How does an antibody grip a surface with little grease to bury? This site on a pentapeptide repeat-containing protein from the Terrabacteria group is mostly loops, rich in glycine and asparagine, with a few charged and nonpolar side chains among them. All structures and binding outcomes here come from computed models of the complex, not from measurement.

Target: MAMQVNGLEIGPGAHLPNADLSGADLTNANLSGADLMHANLRKANLTHANLTNANLSNANLAKAKLSKAQLTGANLSKAHLHQANLTNAHMSGANLTGADITGANMTGADLSGATMPDGKVHKKTHA

Starting antibody Fv: VH: QVQLQESGPGLVKPSETLSLTCSISGVSMNTHKWSWIRQSPGKGLEWIGYIFDSDVAKYNPSLKSRLTISVDTSKNQFSLKITSVTAADTAVYYCASYKATSSIAFEYWGQGTPVTVSS VL: EIVLTQSPATLSVSPGGRASLSCRASQSIYDYLSWYQQKPGQAPRLVIYGASNRHTDISPRFSGSRSGTDFNLTISRMQSGDFAVYFCQQSNRLPLTFGQGTKLEIK

The predicted pose of the binder on its target:
């Protein structure tokens, strides 16, 4: 049985471009490899969600809860992350090119190898 | 560079199961959507389904009850089974893929393998 | 499901000329449309994705555009390698669907 949120099927590889998931409870959801381009995830709860290798390009994640989310390799290019909570998120290798991270809380996030909004790759400074 | 190669029998008898394998090289399987697409004179290009994770696939509803798409990560392969085949299943079968983080457009294609359903 | 209707079925163009191929979607698909080129005996090859973005190594002679549910592929200064069958494909909703193709042949 597929998980359903707002009448939409949620799971690995889900096909959700332009989906309206604003305010949705997606805690612990498996959205690995999902097509979420241009999705509305404003104020959604994605705490502990698996978004590994998901395409979130141009998604609206303003004020979303992404604490401890798995975002390894995710495409967040041009995503709207204004005031998002990314505390302790696993974002290694994520693409944040052109993303709006104004007011986002990234405390404790793993950004190793991530492409930052300015296009520069985040390096771990401790060798 | 992603490379895809279809293999399997070119002739299948009516009512039997069509079984195809796509071998993948050049990439880890968890980074791409892996799809089957077929092409016939009667129906043109028809999307069969895709799989991203080894236990979850999406199928064309027109074929869904007869389809299985599966992944074997140890062999870097994914497969297609269509049960209860008829002449309508005669086509060239392609495996195709796109990177999960990219636009939904099939960037990589195998060469295609013709399958005929005939007595 | 979303039906893609391509026109014309066949288009004859002189070398060096300009081709314009049409694809109409039965409902809104935003920019989730791709164009593929297929030569005899070969798999389709991605040319345009996202309605207007050229795929890697595709000549700038290829251009894609959208007006509402109407999509066009334009090929300028036609070369011998451009004569092929062209398919559009939508990715807005499952099932993914293709148009029936336009054969672009030498005049």
């Amino acid at each position: 049985m597929a998980m359903q949120v707002n009448g939409l099927e949620i799971g690995p590889g889900a096909h959700l471009p332009n989906a309206d998931l604003s305010g949705a409870d997606l805690t612990n959801a498996n959205l690995s490899g999902a097509d979420l381009m241009h999705a509305n995830l404003r104020k959604a709860n994605l705490t502990h969600a698996n978004l590994t290798n998901a395409n979130l390009s141009n998604a609206n994640l303003a004020k979303a809860k992404l604490s401890k989310a798995q975002l390894t390799g995710a495409n967040l290019s041009k995503a709207h992350l204004h005031q998002a909570n990314l505390t302790n998120a696993h974002m290694s290798g994520a693409n944040l090119t052109g993303a709006d991270i104004t007011g986002a809380n990234m405390t404790g996030a793993d950004l190793s190898g991530a492409t930052m909004p300015d296009g520069k790759v985040h390096k771990k400074t401790h060798a | 560079q992603v490379q895809l190669q279809e293999s399997g029998p070119g002739l299948v008898k009516p009512s039997e199961t069509l079984s195809l394998t796509c071998s993948i090289s050049g990439v880890s399987m968890n980074t791409h959507k892996w799809s089957w697409i077929r092409q016939s004179p009667g129906k043109g290009l028809e999307w069969i389904g895709y799989i991203f994770d080894s236990d979850v696939a999406k199928y064309n509803p027109s074929l869904k009850s007869r389809l299985t798409i599966s992944v074997d990560t140890s062999k870097n392969q994914f497969s297609l089974k269509i049960t209860s085949v008829t002449a309508a299943d005669t086509a060239v079968y392609y495996c195709a893929s796109y990177k999960a983080t990219s636009s939904i457009a099939f960037e990589y294609w195998g060469q295609g393998t013709p399958v005929t359903v005939s007595s | 499901e979303i039906v893609l209707t391509q026109s014309p079925a066949t288009l004859s163009v002189s070398p060096g000329g300009r081709a314009s191929l049409s694809c109409r979607a039965s409902q809104s698909i935003y920019d989730y449309l791709s164009w593929y080129q297929q030569k005899p005996g070969q798999a389709p090859r991605l040319v345009i994705y996202g309605a207007s973005n050229r795929h890697t190594d595709i000549s700038p002679r290829f251009s894609g555009s959208r007006s509402g549910t109407d999509f066009n592929l334009t090929i300028s200064r036609m070369q011998s390698g451009d004569f092929a069958v062209y398919f559009c494909q939508q990715s807005n909703r499952l099932p993914l669907t293709f148009g029936q193709g336009t054969k672009l042949e030498i005049k």

H: and L: mark the binder's heavy and light chains, each numbered sequentially. Unprefixed residues are the target's. Each candidate is compared with the baseline, the best design so far.

## Candidate 1

Problem: If H:Y98->R is made, would you expect a stronger or weaker binder?

Solution: Stronger, by prediction. In CDR-H3, a hydrogen bond to D35 becomes a salt bridge, suggesting that this carboxylate prefers a positive partner. The swap enters the baseline.

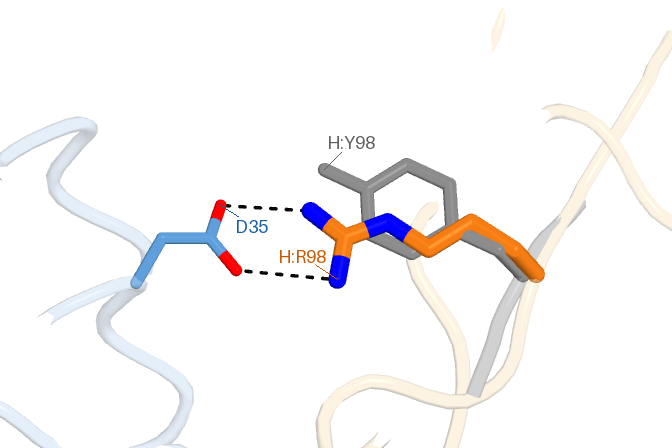
H:Y98->R beside D35, with the old side chain gray, the new one orange and the target blue. Each close-up shows one of several predicted models, with close polar atoms joined by dashes; only those that persist from model to model count as bonds in the text.

## Candidate 2

Problem: Would the H:S102->N variant bind more strongly or more weakly?

Solution: Far more weakly, the model suggests. This CDR-H3 position loses its backbone hydrogen bond to N55, and the salt bridges from H:K33 and H:R98 to D35 vanish, although contacts form elsewhere. The larger asparagine may unsettle the loop.

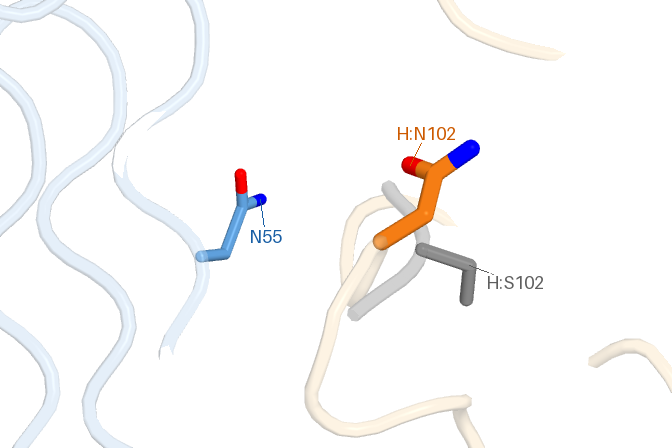
H:S102->N beside N55.

## Candidate 3

Problem: In what direction, if any, would H:T101->S, L:N92->L and L:L96->F move binding?

Solution: Upward, as computed. In CDR-L3, L:L92 keeps a backbone bond to H15 and adds packing against P17, while L:F96 rests against H15, which leucine only grazed. Covering these rings may outweigh the loss of H:101's bond to N55, H:K33's salt bridge and some H:I104 packing. No swap is isolated, and all three carry forward.

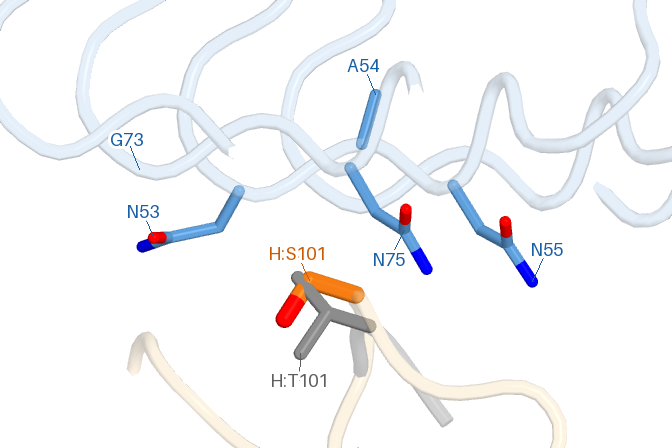
H:T101->S near N53, N55 and N75.

## Candidate 4

Problem: With H:F52->Q, H:S101->Q and L:S91->Q, would you call the result stronger or weaker?

Solution: Far weaker in prediction. No reliable binding arrangement emerges, so the new contacts are unknown. Glutamine may replace the flat CDR-H2 ring over P12, G13, S32 and G33 poorly, or crowd the places where the serines bond through their backbones.

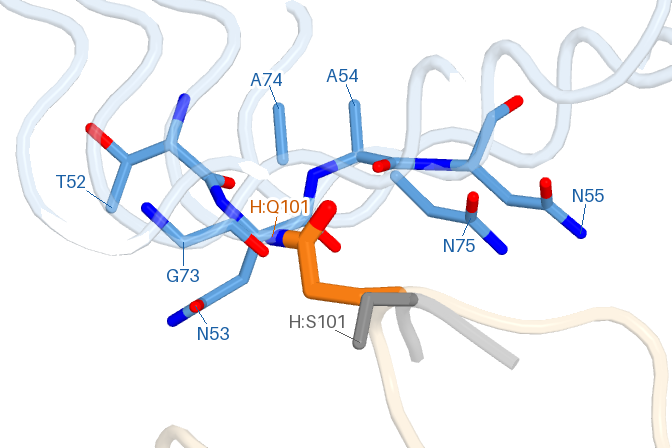
H:S101->Q near N53, N55 and N75, overlaid on the baseline's pose.

## Candidate 5

Problem: Would L:Y32->F, L:L92->F and L:L94->M make a stronger or weaker candidate?

Solution: Weaker, it seems from the model. Without its hydroxyl, L:32 in CDR-L1 loses hydrogen bonds to N18 and the M37 backbone, a plausible cost. However, L:92 also shifts its packing from P17 to N18, while L:M94 stays against H15.

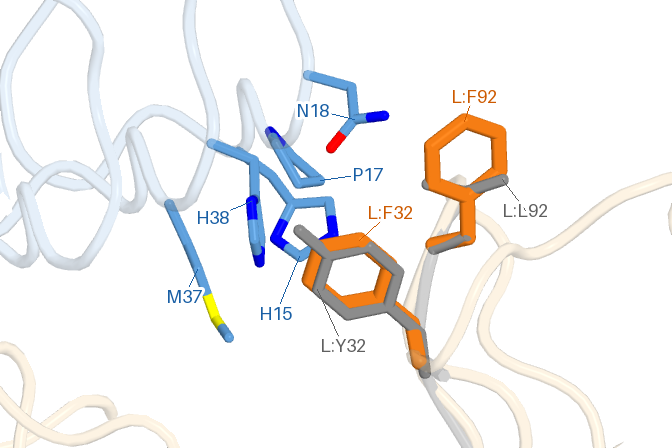
L:Y32->F and L:L92->F among H15, P17, N18 and M37.

## Candidate 6

Problem: Which way, if any, would H:Y50->L, H:A100->T and L:L92->H move binding?

Solution: Downward, by prediction. H:L50 cannot make tyrosine's hydrogen bond to the G13 backbone, and L:H92 only brushes H15, P17 and N18. A new bond from H:T100 to the N53 backbone apparently fails to compensate.

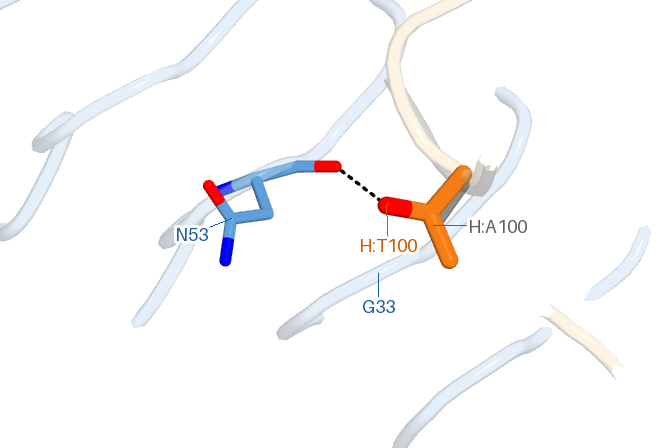
H:A100->T beside G33 and N53.

## Candidate 7

Problem: If H:F52->Y and L:S91->T are made, is the binder stronger or weaker?

Solution: Far weaker, as modelled. The antibody sits differently: H:52 leaves the patch around G13 and G33 for S22 and G23, and L:91 trades its backbone bond to H15 for a glancing contact with D20. Either the added hydroxyl or threonine's branch might disturb the fit.

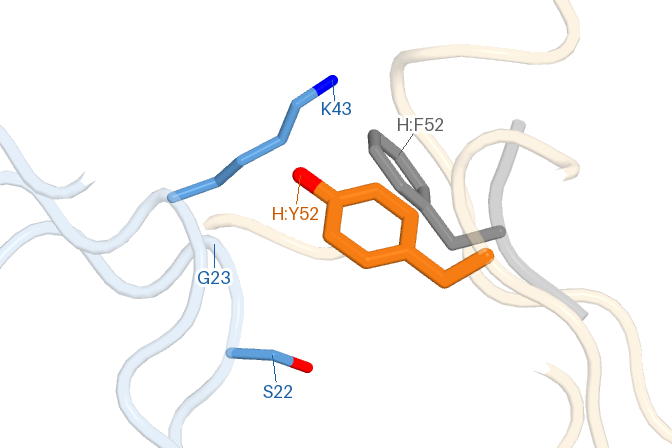
H:F52->Y near S22, G23 and K43, with the old binder overlaid on the new pose.

## Candidate 8

Problem: Would the variant with H:K33->Q, H:R98->K and L:Y32->Q be stronger or weaker?

Solution: Weaker, the prediction suggests. H:Q33 in CDR-H1 still bonds to the G33 backbone but no longer lies against G13. H:K98 loses arginine's contact with D35, already faint in this baseline, and L:Q32 retains only packing against M37. Lost charge and lost aromatic surface could each contribute.

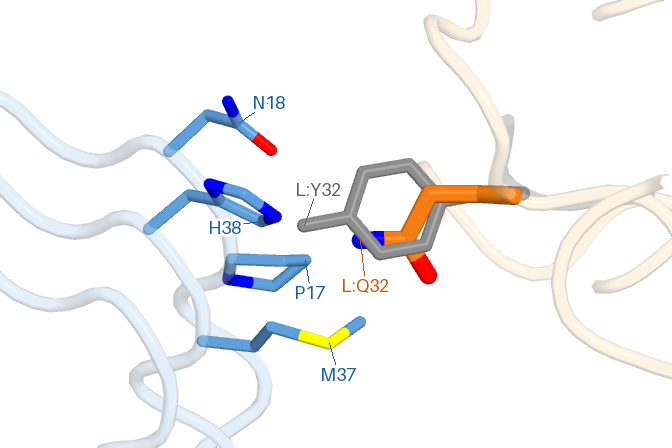
L:Y32->Q near P17, N18, M37 and H38.

## Candidate 9

Problem: In what direction, if any, would H:K33->F and H:A100->H shift binding?

Solution: Steeply downward in the computation, which cannot place the antibody with confidence. Both original residues contact G33, so there may be too little room for rings there.

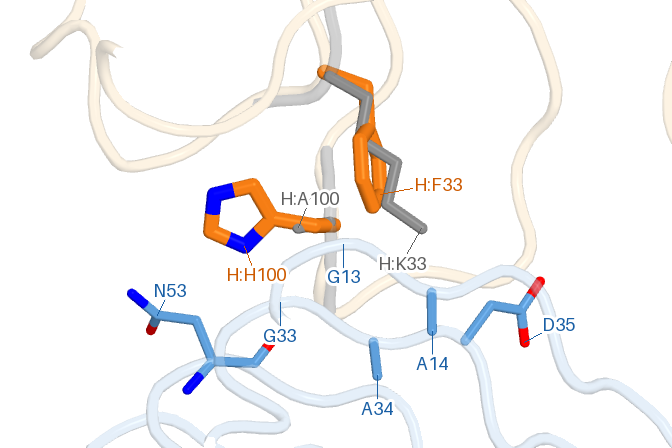
H:A100->H and H:K33->F around G13, G33, D35 and N53.

## Candidate 10

Problem: Given H:K58->Y, H:S101->P and L:L92->S, would you expect stronger or weaker binding?

Solution: Much weaker binding is predicted, with no dependable pose. Tyrosine lacks the charge for H:K58's salt bridge to E9, proline constrains a backbone that bonds to N75, and serine offers P17 little surface. Any of these could matter.

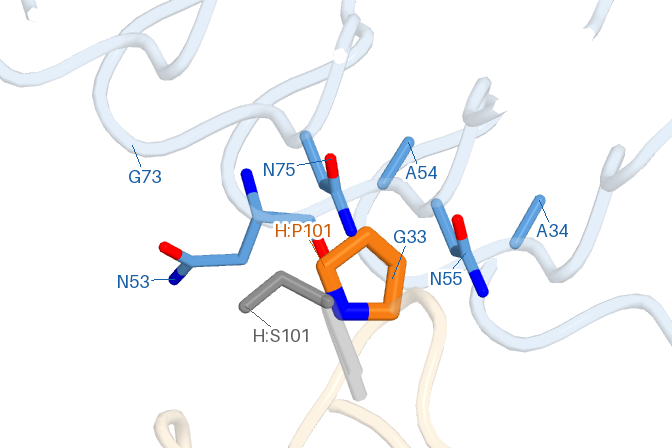
H:S101->P near N53, N55 and N75, overlaid on the baseline's pose.

## Candidate 11

Problem: Would H:F52->Y with H:D53->G give a stronger or weaker candidate?

Solution: Stronger, according to the model, and both swaps join the baseline. H:Y52 covers the same patch as phenylalanine, and H:53 makes no lasting contact before or after. Elsewhere, H:K33 regains its salt bridge to D35, and backbone bonds return from H:N30 to N53 and H:S101 to N55, though H:S103 leaves M37. Glycine may let the loops settle. Tyrosine evidently can fit, so candidate 7's loss probably involves L:S91->T or the retained H:D53.

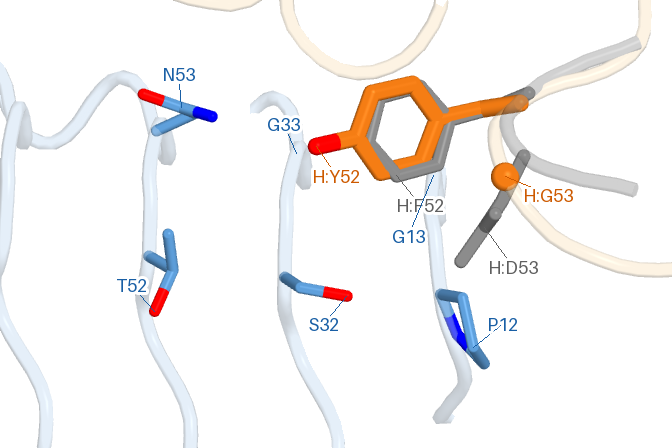
H:F52->Y and H:D53->G near P12, G13, S32 and G33.

## Candidate 12

Problem: Where, if anywhere, would H:Y52->K, H:S54->T and L:L92->K take binding?

Solution: Far downward, by prediction, leaving the pose uncertain. H:S54 has no stable contact to lose, but the lysines put charge where a ring covered P12, G13, S32 and G33, and where leucine met P17. These uncharged patches probably suit it poorly.

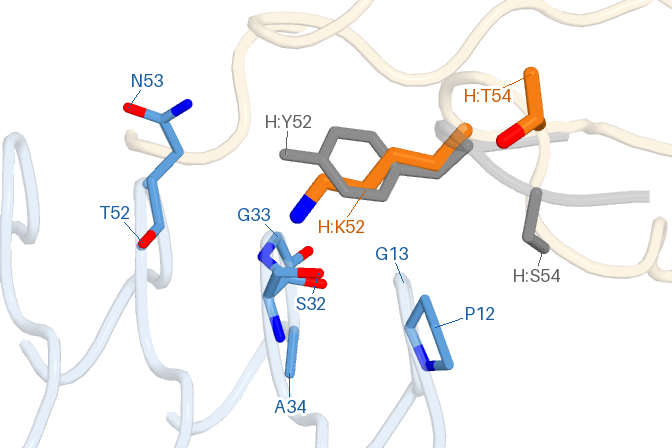
H:Y52->K and H:S54->T near P12, G13, S32 and G33, overlaid on the baseline's pose.

## Candidate 13

Problem: If H:N30->G and H:E107->G are made, is the result stronger or weaker?

Solution: Neither; predicted binding is comparable, and the baseline stands. H:30 loses its backbone bond to N53, which therefore looks dispensable. H:107 has no lasting target contact in either form.

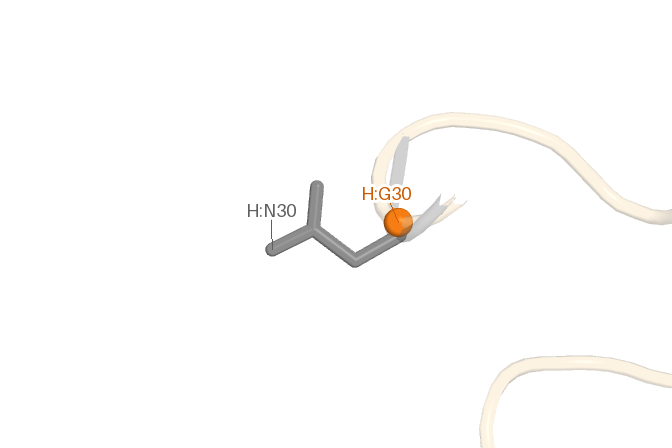
H:N30->G, with no target residue near enough to draw.

## Candidate 14

Problem: Would the H:N30->L, H:Y50->P and L:R93->S variant be stronger or weaker?

Solution: Far weaker, the model indicates. Bonds from H:30 to N53 and H:50 to G13 disappear, while L:93 still only skims H15. H:Y52 also slips off S32 and G33, and L:Y32 stops packing against N18. Proline may distort CDR-H2, though its effect is not isolated.

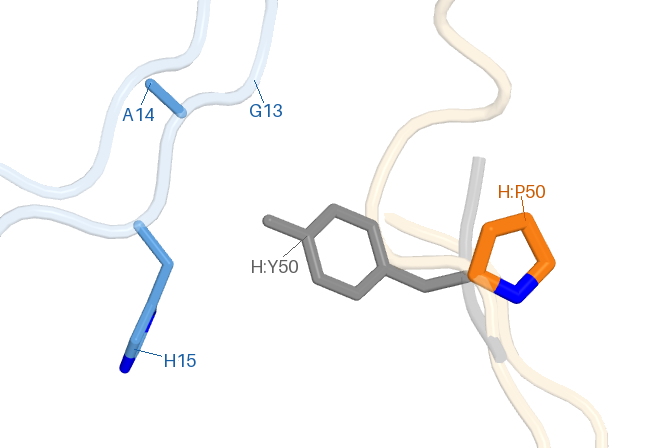
H:Y50->P beside G13, A14 and H15.

## Candidate 15

Problem: In what direction, if any, would H:E107->G and L:H55->L move binding?

Solution: Sharply downward, as computed. The pose shifts, breaking the salt bridges to D35 and H:K33's bond to G13. Neither swapped position holds the target before or after, so direct contacts do not explain the shift. Since candidate 13 tolerates H:E107->G, suspicion falls on the CDR-L2 swap or the combination.

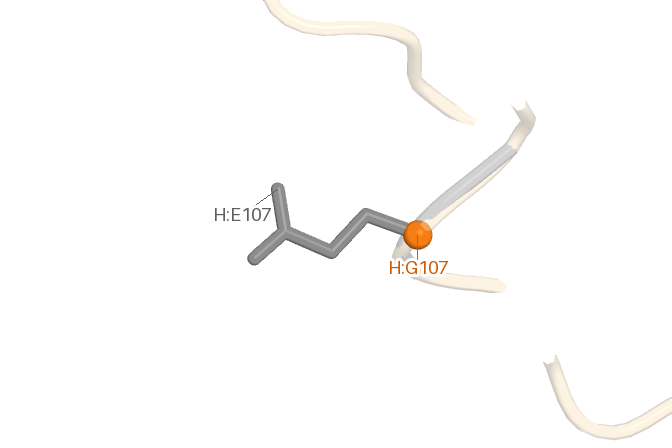
H:E107->G, with the old binder overlaid on the new pose and no target residue near enough to draw.

## The resulting design

Candidate 11 is the best overall and is predicted to bind far better than the start. It carries H:F52->Y, H:D53->G, H:Y98->R, H:T101->S, L:N92->L and L:L96->F.

Sequence: VH: QVQLQESGPGLVKPSETLSLTCSISGVSMNTHKWSWIRQSPGKGLEWIGYIYGSDVAKYNPSLKSRLTISVDTSKNQFSLKITSVTAADTAVYYCASRKASSSIAFEYWGQGTPVTVSS VL: EIVLTQSPATLSVSPGGRASLSCRASQSIYDYLSWYQQKPGQAPRLVIYGASNRHTDISPRFSGSRSGTDFNLTISRMQSGDFAVYFCQQSLRLPFTFGQGTKLEIK

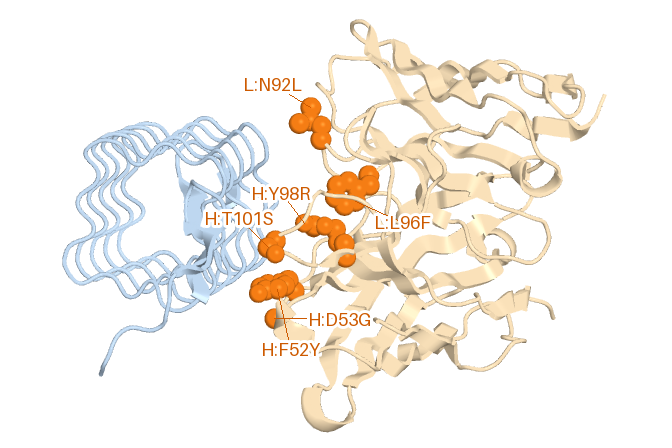
The whole final complex, with the target pale blue, the binder pale orange and side chains changed from the start as orange spheres.

## What this target wants

The predictions favor positive charge at D35, supplied by H:K33 and H:R98, and an aromatic ring at H:52 over the patch around G13 and G33. They favor tyrosines at H:50 and L:32, which hydrogen-bond to the target's backbone, and small residues at H:101 and H:102, whose own backbones reach N55 and N75. Around H15 and P17, they favor L:S91 alongside nonpolar L:L92, L:L94 and L:F96.

The warnings come mostly from combined swaps, so they are tentative. The predictions disfavor bulky residues at H:101, H:102 or L:91, rings at H:33 and H:100 together, lysine on the packing patches, and proline at H:50 or H:101. Even swaps without target contacts need to preserve the pose that brings positive charge to D35.